# Mutating a nanobody against an archaeal GST N-terminal domain-containing protein

The target, a GST N-terminal domain-containing protein from Candidatus Bathyarchaeota archaeon: MNDYVFKRSVRSIIRLTVRVLHRRLLVQMDSTKMRPRVYTLPDCPHCEALKGWLKVRGVEFEERAFDTDVQLEFIMRNMFGNPPILEVGSRVIPSEELFVDEALDEEKLREVLESEEE

The starting nanobody: QVQLQESGGGLVQAGGSLRLSCAASGSISSFSMHGWYRQAPGKQRELLASIYSGGITLYADSVKDRFTISRDNAKNTVYLQINSLKPEDTAVYYCNSAVYLSSGTSEQYWGQGTQVTVSS

A model of the two together, with the target as the first chain:
């Protein structure tokens, strides 16, 4: 469930390095990357904090509304927490693991995004 | 171990209203989410409304103009106000509450359900 080693695009540094080395490697990394998915609710300050953090760092992500169909799907998987929920590959990281004392856990975010590229 | 008990169902005429209650045997302040579901005979269970620990609410499109979820932490109770009822709203209504555990997993509790029957 959680040995997902695929890293995301903080590997922008990696991506930059690959462009210097060879186009084939850059294309291969882009084609194998899983774009993070951020599930959000309306009027959600933590959701805006997570999205802002990702945007400032140039991390591309797909935003999905956490509607009742999505919520039911997570409940049925017994994989649930409060939005915002960050999904990278098979890993599901909810607000409870993304925030410490109302602030983003930046080390956790870097770990999740970097480990998910492998 | 928390137990949930629904009440407030019954027979009602189309166009009528009911207030469903979900009473918890313990404090609900620690739960991440509460939800109301329904299931009609032969159909899959559907999520109607949820309320999160921060107060944010979510509604299925089919009911969002007619149903309202709320909670009263002092009474350890979650409510669903169901207005403008139609015969197709006839179902057993269930409450569910979830506590986040770790690694994206949760512990969930379900009530036994309360019957709502809407006559034409």

The site centered on a target loop running from N78 to P83. Around it lay the helix carrying T68, Q71, L72 and I75, the loop residues L41 and F66, and a patch formed by P94 and the acidic E96 and E97. The nanobody's CDR2 faced the F66 and Q71 side, while CDR3 stretched from N78 to the acidic patch.

All structures and binding effects here came from computation, not experiment. Each mutant was built on, and compared with, the best design so far, called the incumbent. Residues are numbered sequentially along each chain rather than by an antibody scheme, and mutations always refer to the nanobody.

## T105R

T105, in CDR3, only grazed the target's N78, M79 and F80. Arginine there was predicted to leave binding about the same, so the starting design remained the incumbent. R105 merely brushed N78, and its positive charge apparently found no partner.

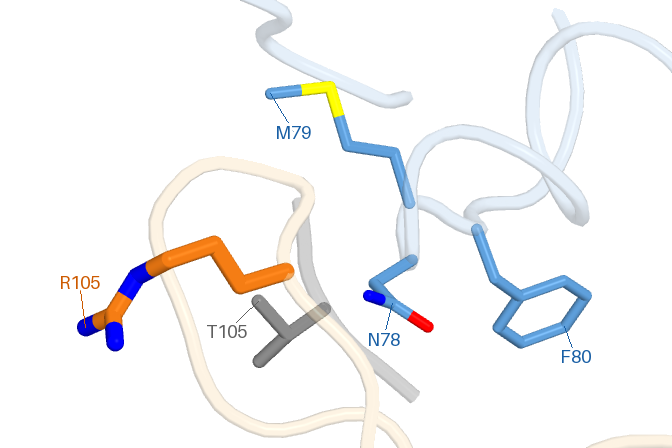
T105R beside the target's N78, M79 and F80, with the old side chain in gray, the new one in orange and target residues in blue. Only one of the repeated predictions is pictured each time, with dashes for its possible hydrogen bonds; the discussion ignores those that don't recur across predictions.

## I56L

In CDR2, I56 rested against the target's L41. The leucine mutant was about level with the incumbent by the score and was not kept. Its contact with L41 was fainter, and the nanobody's Y52 stopped packing against the target's Q71, but these losses seemed to cost little.

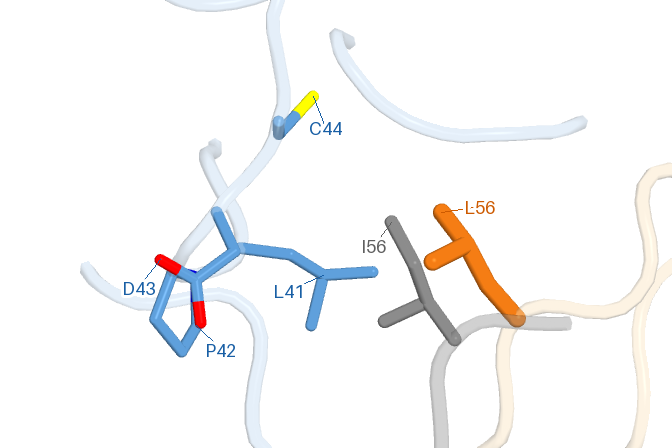
I56L near the target's L41, P42, D43 and C44.

## S32T

S32, in CDR1, made glancing contact with the target's F80, N82 and E96. Threonine was predicted to strengthen binding, and this mutant became the incumbent. T32 touched the same residues just as lightly, so the contacts did not explain the gain. Threonine keeps the hydroxyl and adds a branching methyl group, which may have steadied the loop.

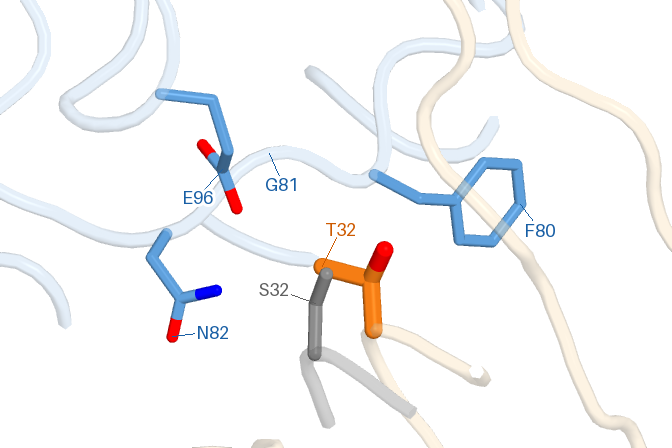
S32T with the target's F80, G81, N82 and E96.

## Y59M

Y59, at the end of CDR2, skimmed the target's T68. Replacing it with methionine was computed to be unfavorable, and tyrosine stayed. M59 skimmed T68 too, and the nanobody's T32 even gained packing against the target's F80. With no evident loss at the interface, the ring may have mattered for supporting the nanobody's own structure.

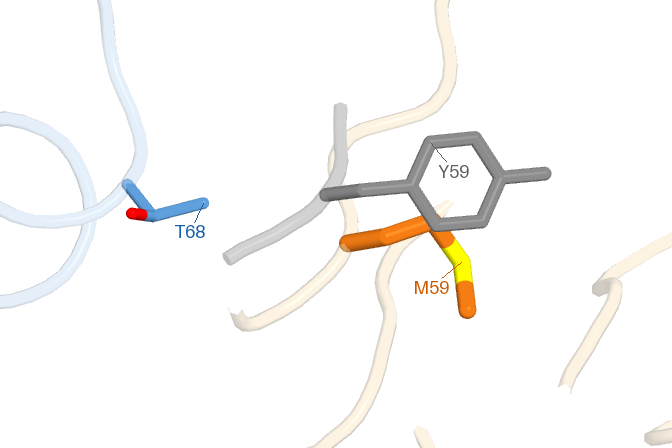
Y59M next to the target's T68.

## Y100D

Y100, in CDR3, lay against the target's M79, G81, P94, E96 and E97 and formed a hydrogen bond with E97. The aspartate mutant was predicted to bind more weakly and was discarded.

D100 made only a faint contact with F80. Backbone hydrogen bonds from the nanobody's S103 to the target's E97, and from S106 to N78, also disappeared. Aspartate was probably too short to span the patch, and its negative charge would be a poor match for the glutamates.

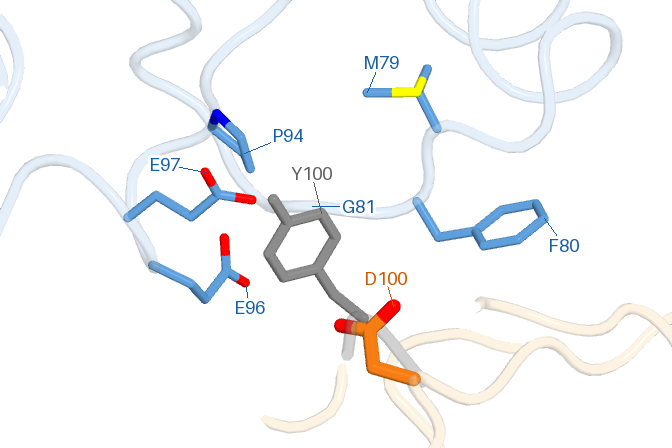
Y100D among the target's M79, F80, G81, P94, E96 and E97.

## Y52W

The CDR2 residue Y52 pressed against the target's F66, Q71 and N82 and was hydrogen-bonded to Q71. Tryptophan made no clear difference to predicted binding, so the incumbent stood.

W52 kept that packing without the hydrogen bond. Elsewhere, the nanobody's Y37 gained contact with the target's I75, and Y100 with F80. Aromatic surface may have mattered more here than the hydroxyl, although those new contacts could have masked a loss.

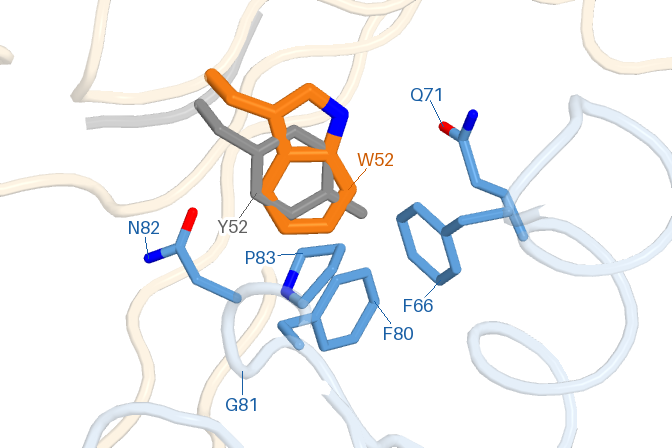
Y52W with the target's F66, Q71, F80, G81, N82 and P83.

## I56M

Methionine was next to replace I56, the CDR2 neighbor of the target's L41. This mutant was inferior by the score and was dropped. M56 touched L41 and also reached P83, so the contacts did not account for the result. A flexible chain may pay more to settle into place than branched isoleucine or leucine.

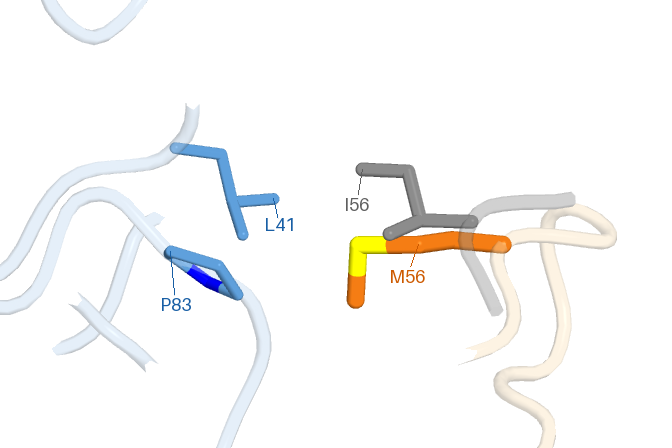
I56M beside the target's L41 and P83.

## S106K

S106, in CDR3, leaned on the target's F80. It hydrogen-bonded to the backbone of N78 and F80, and its own backbone bonded to N78. Lysine was computed to be roughly neutral and was not carried forward.

K106 retained a hydrogen bond to the N78 backbone and lay along N78 and F80. The nanobody's Y100 gained contact with F80, while S103 lost its bond to the target's E97. Added packing plausibly offset the missing hydrogen bonds.

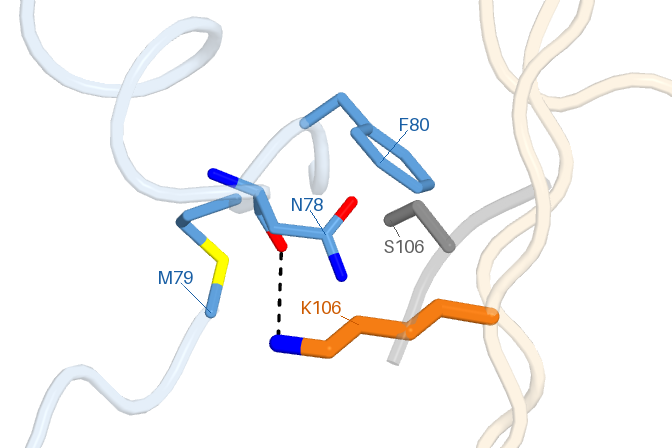
S106K alongside the target's N78, M79 and F80.

## Y100M

Here methionine replaced Y100, which spanned the target from M79 and G81 to P94, E96 and E97. The mutation was predicted to destabilize the complex and was rejected.

M100 reached F80, P94 and E96, but neither packed against E97 nor hydrogen-bonded to it. The nanobody's T32 and G104 gained interactions with F80, evidently not enough to compensate. Hydrophobic length alone seemed a poor substitute for a ring with a polar edge.

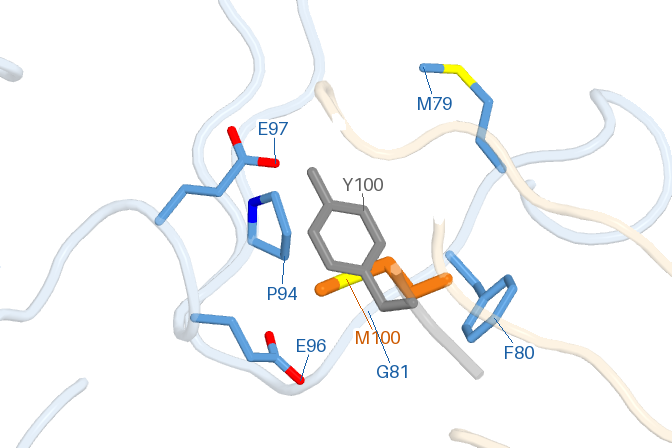
Y100M amid the target's M79, F80, G81, P94, E96 and E97.

## Y100H

Histidine was then tried in place of Y100 and its hydrogen bond to the target's E97. Predicted binding was essentially unchanged, and the incumbent kept its tyrosine.

H100 preserved that bond and the packing against P94, E96 and E97. It gave up M79 and G81 but added a hydrogen bond to the F80 backbone. Histidine, like tyrosine, offers a flat ring and a hydrogen bond donor, which probably let it do the same job.

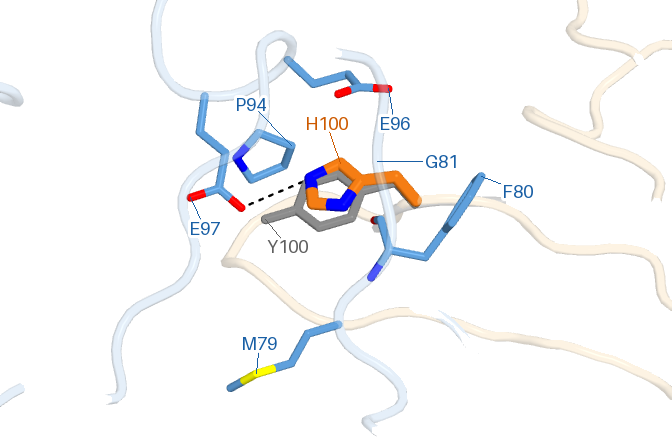
Y100H with the target's M79, F80, G81, P94, E96 and E97.

## Y100I

Isoleucine took the place of Y100, whose ring covered the target's P94 and the neighboring glutamates. This was predicted to weaken binding, and the mutant was set aside. I100 only brushed F80 and G81, and the nanobody's S103 lost its bond to the target's E97. The short, nonpolar side chain apparently lacked both the reach and the chemistry for the acidic patch.

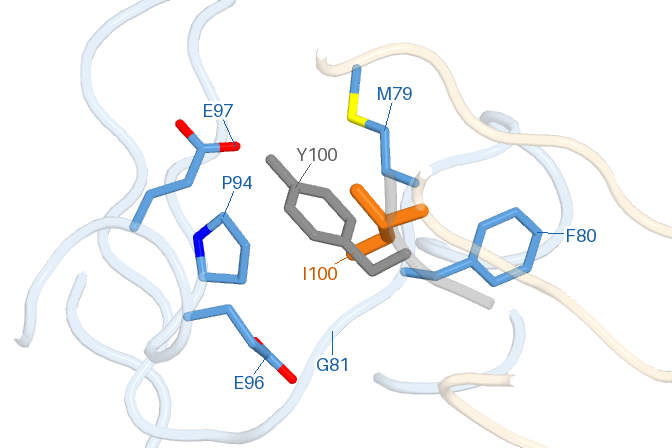
Y100I near the target's M79, F80, G81, P94, E96 and E97.

## Q108W

Q108, late in CDR3, hydrogen-bonded to the target's N78 and rested on F80. Tryptophan was computed to be unfavorable, so glutamine remained.

W108 spread across I75, N78 and F80, and the nanobody's Y37 and G104 also gained contacts. However, the hydrogen bond from position 108 to N78 was gone, as was the one from the nanobody's S106 backbone. Extra surface seemingly could not repay the loss of polar partners for N78.

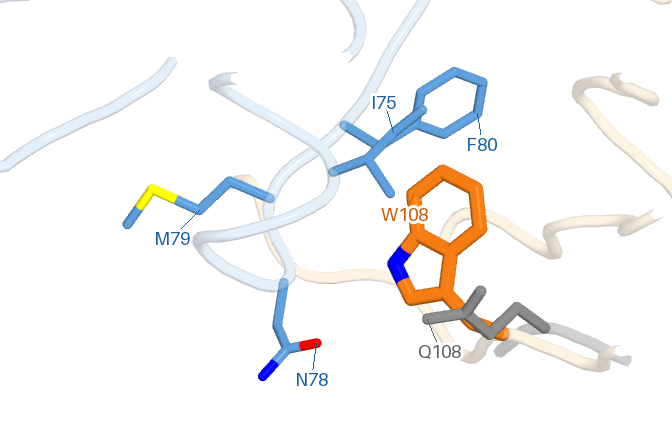
Q108W against the target's I75, N78, M79 and F80.

## L58I

L58, in CDR2, sat against the target's F66. The isoleucine mutant was predicted to bind more tightly and became the incumbent, now carrying S32T/L58I.

I58 still met F66, and the gains appeared elsewhere. The nanobody's T32 packed against the target's E96, and the G54 backbone formed a hydrogen bond with the target's N82. Moving the side-chain branch closer to the backbone may have subtly reseated CDR2 and the adjacent CDR1.

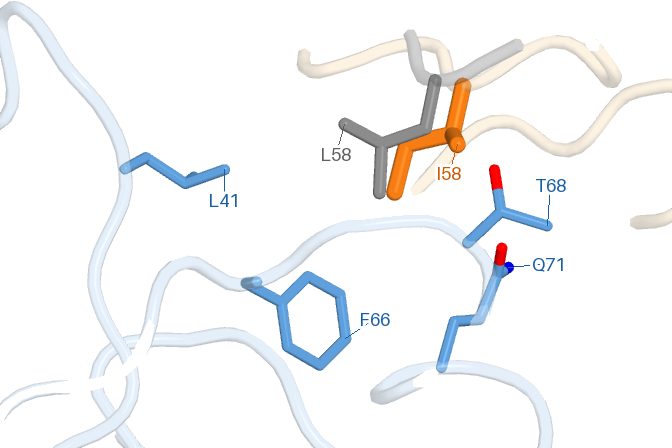
L58I with the target's L41, F66, T68 and Q71.

## Y100N

In the new incumbent, Y100 still touched the target's M79, G81, P94, E96 and E97, with a hydrogen bond to E97. Asparagine proved inferior by the score and was not adopted.

N100 hydrogen-bonded to the F80 backbone but lost the tyrosine's packing. The nanobody's S103 let go of the target's E97, and T32 lost both its contact with E96 and a hydrogen bond to the F80 backbone. Since asparagine is uncharged, insufficient reach probably hurt here even without repulsion.

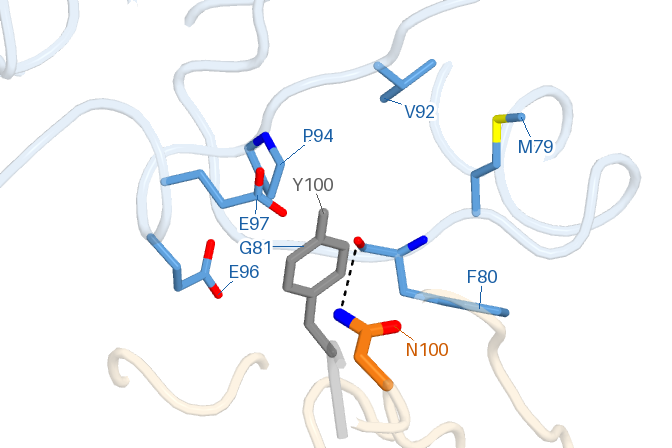
Y100N among the target's M79, F80, G81, V92, P94, E96 and E97.

## Y52D

Aspartate replaced Y52, which lay against the target's F66, Q71 and N82 and bonded to Q71. The mutation was predicted to destabilize the complex severely, and the incumbent was retained.

D52 did no more than graze N82, and the nanobody's T32 lost its F80 hydrogen bond and E96 contact. Tryptophan had been tolerated without a bond to Q71, so the likelier causes were the missing ring and a charge placed near hydrophobic surface.

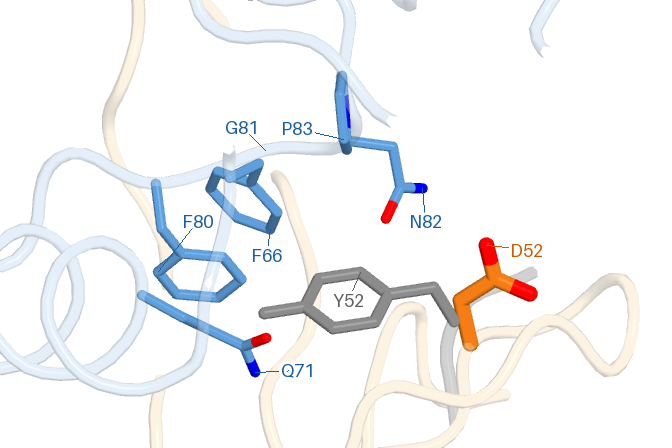
Y52D near the target's F66, Q71, F80, G81, N82 and P83.

## Y100I on S32T/L58I

Isoleucine was again substituted for Y100 at the target's acidic patch, this time with I58 present. The mutant was predicted to bind far more weakly and was discarded.

As before, I100 only skimmed F80 and G81. Now the nanobody's T32 also lost its hold on the target's F80 backbone and E96, and S53 lost a hydrogen bond to N82. The larger penalty may mean that this incumbent had more interactions depending on the tyrosine.

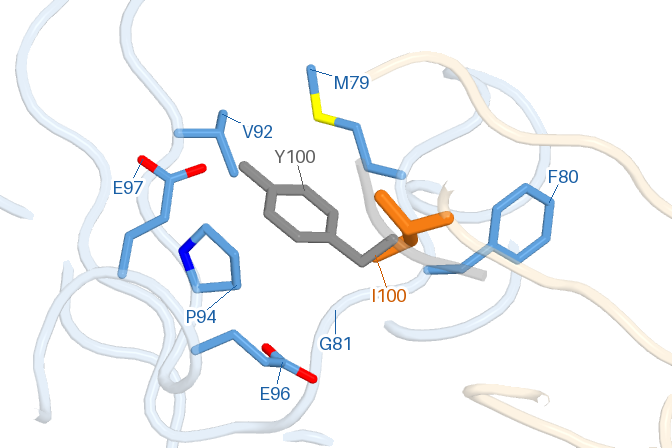
Y100I on the S32T/L58I design, with the target's M79, F80, G81, V92, P94, E96 and E97.

## S106E

In this incumbent, S106 nestled against the target's N78 and F80 and hydrogen-bonded to both. Glutamate was predicted to weaken binding, so serine stayed.

E106 kept only packing against F80, and the nanobody shifted on the target. Lysine had been tolerated earlier, making size alone an unlikely cause. Serine and lysine can donate hydrogen bonds to backbone carbonyls, whereas a charged glutamate side chain cannot.

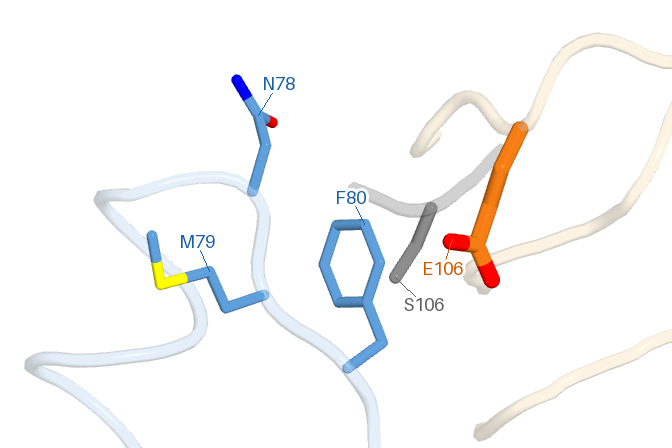
S106E beside the target's N78, M79 and F80.

## S50Y

S50, at the base of CDR2, made a hydrogen bond to the target's Q71. Tyrosine was computed to be strongly unfavorable and was not kept.

Y50 lost that bond and leaned on F80 instead. The nanobody's M33 picked up the target's G81 and N82, while T32 lost its F80 bond and E96 contact, and G54 lost its bond to N82. The ring was probably too bulky for this spot and rearranged its neighbors.

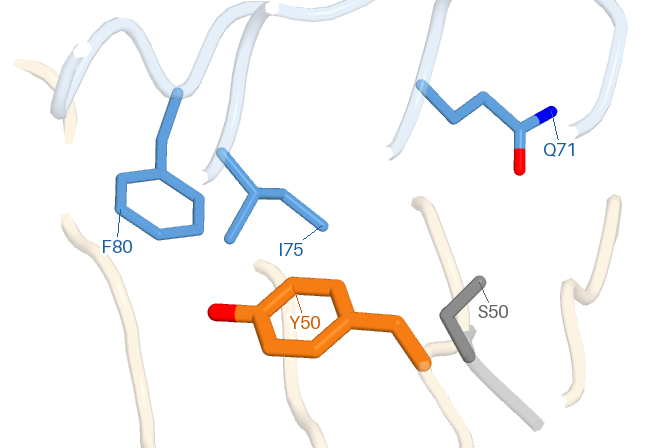
S50Y with the target's Q71, I75 and F80.

## The final design

The best design overall was S32T/L58I. It was predicted to bind much more tightly than the starting nanobody, and its interface was modelled with confidence.

Its sequence: QVQLQESGGGLVQAGGSLRLSCAASGSISSFTMHGWYRQAPGKQRELLASIYSGGITIYADSVKDRFTISRDNAKNTVYLQINSLKPEDTAVYYCNSAVYLSSGTSEQYWGQGTQVTVSS

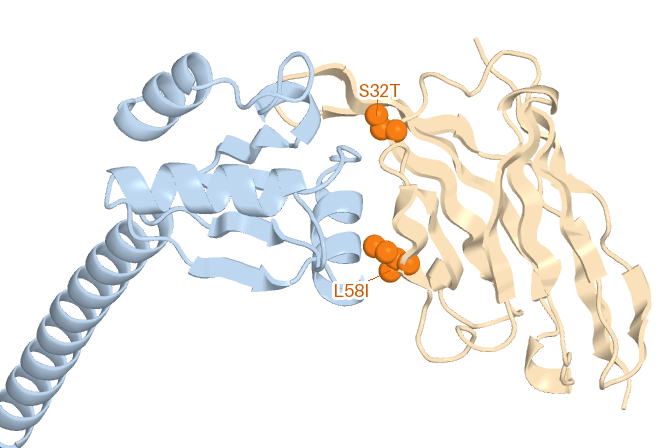
The whole final complex, with the target in pale blue, the nanobody in pale orange and the side chains that differ from the start as orange spheres.

## What this target wants from a binder

The predictions favored keeping aromatic side chains at nanobody positions 52 and 100. At 52, tyrosine or tryptophan covered the target's F66, Q71 and N82. At 100, tyrosine or histidine lay over P94 and E96 and hydrogen-bonded to E97.

They also favored polar partners for the target's amides and exposed backbone: a small serine at 50 for Q71, glutamine at 108 for N78, and a donor such as serine or lysine at 106 for the N78–F80 loop. Branched hydrophobic residues suited the target's L41 and F66, with isoleucine or leucine at 56 and isoleucine at 58. Both predicted gains, T32 and I58, came from conservative changes that placed a branch next to the backbone.

The predictions argued against acidic residues at 52, 100 and 106, the nonaromatic replacements tried at 100, large rings at 50 and 108, and methionine at 56 or 59. Touching more of the target was not in itself enough to improve predicted binding.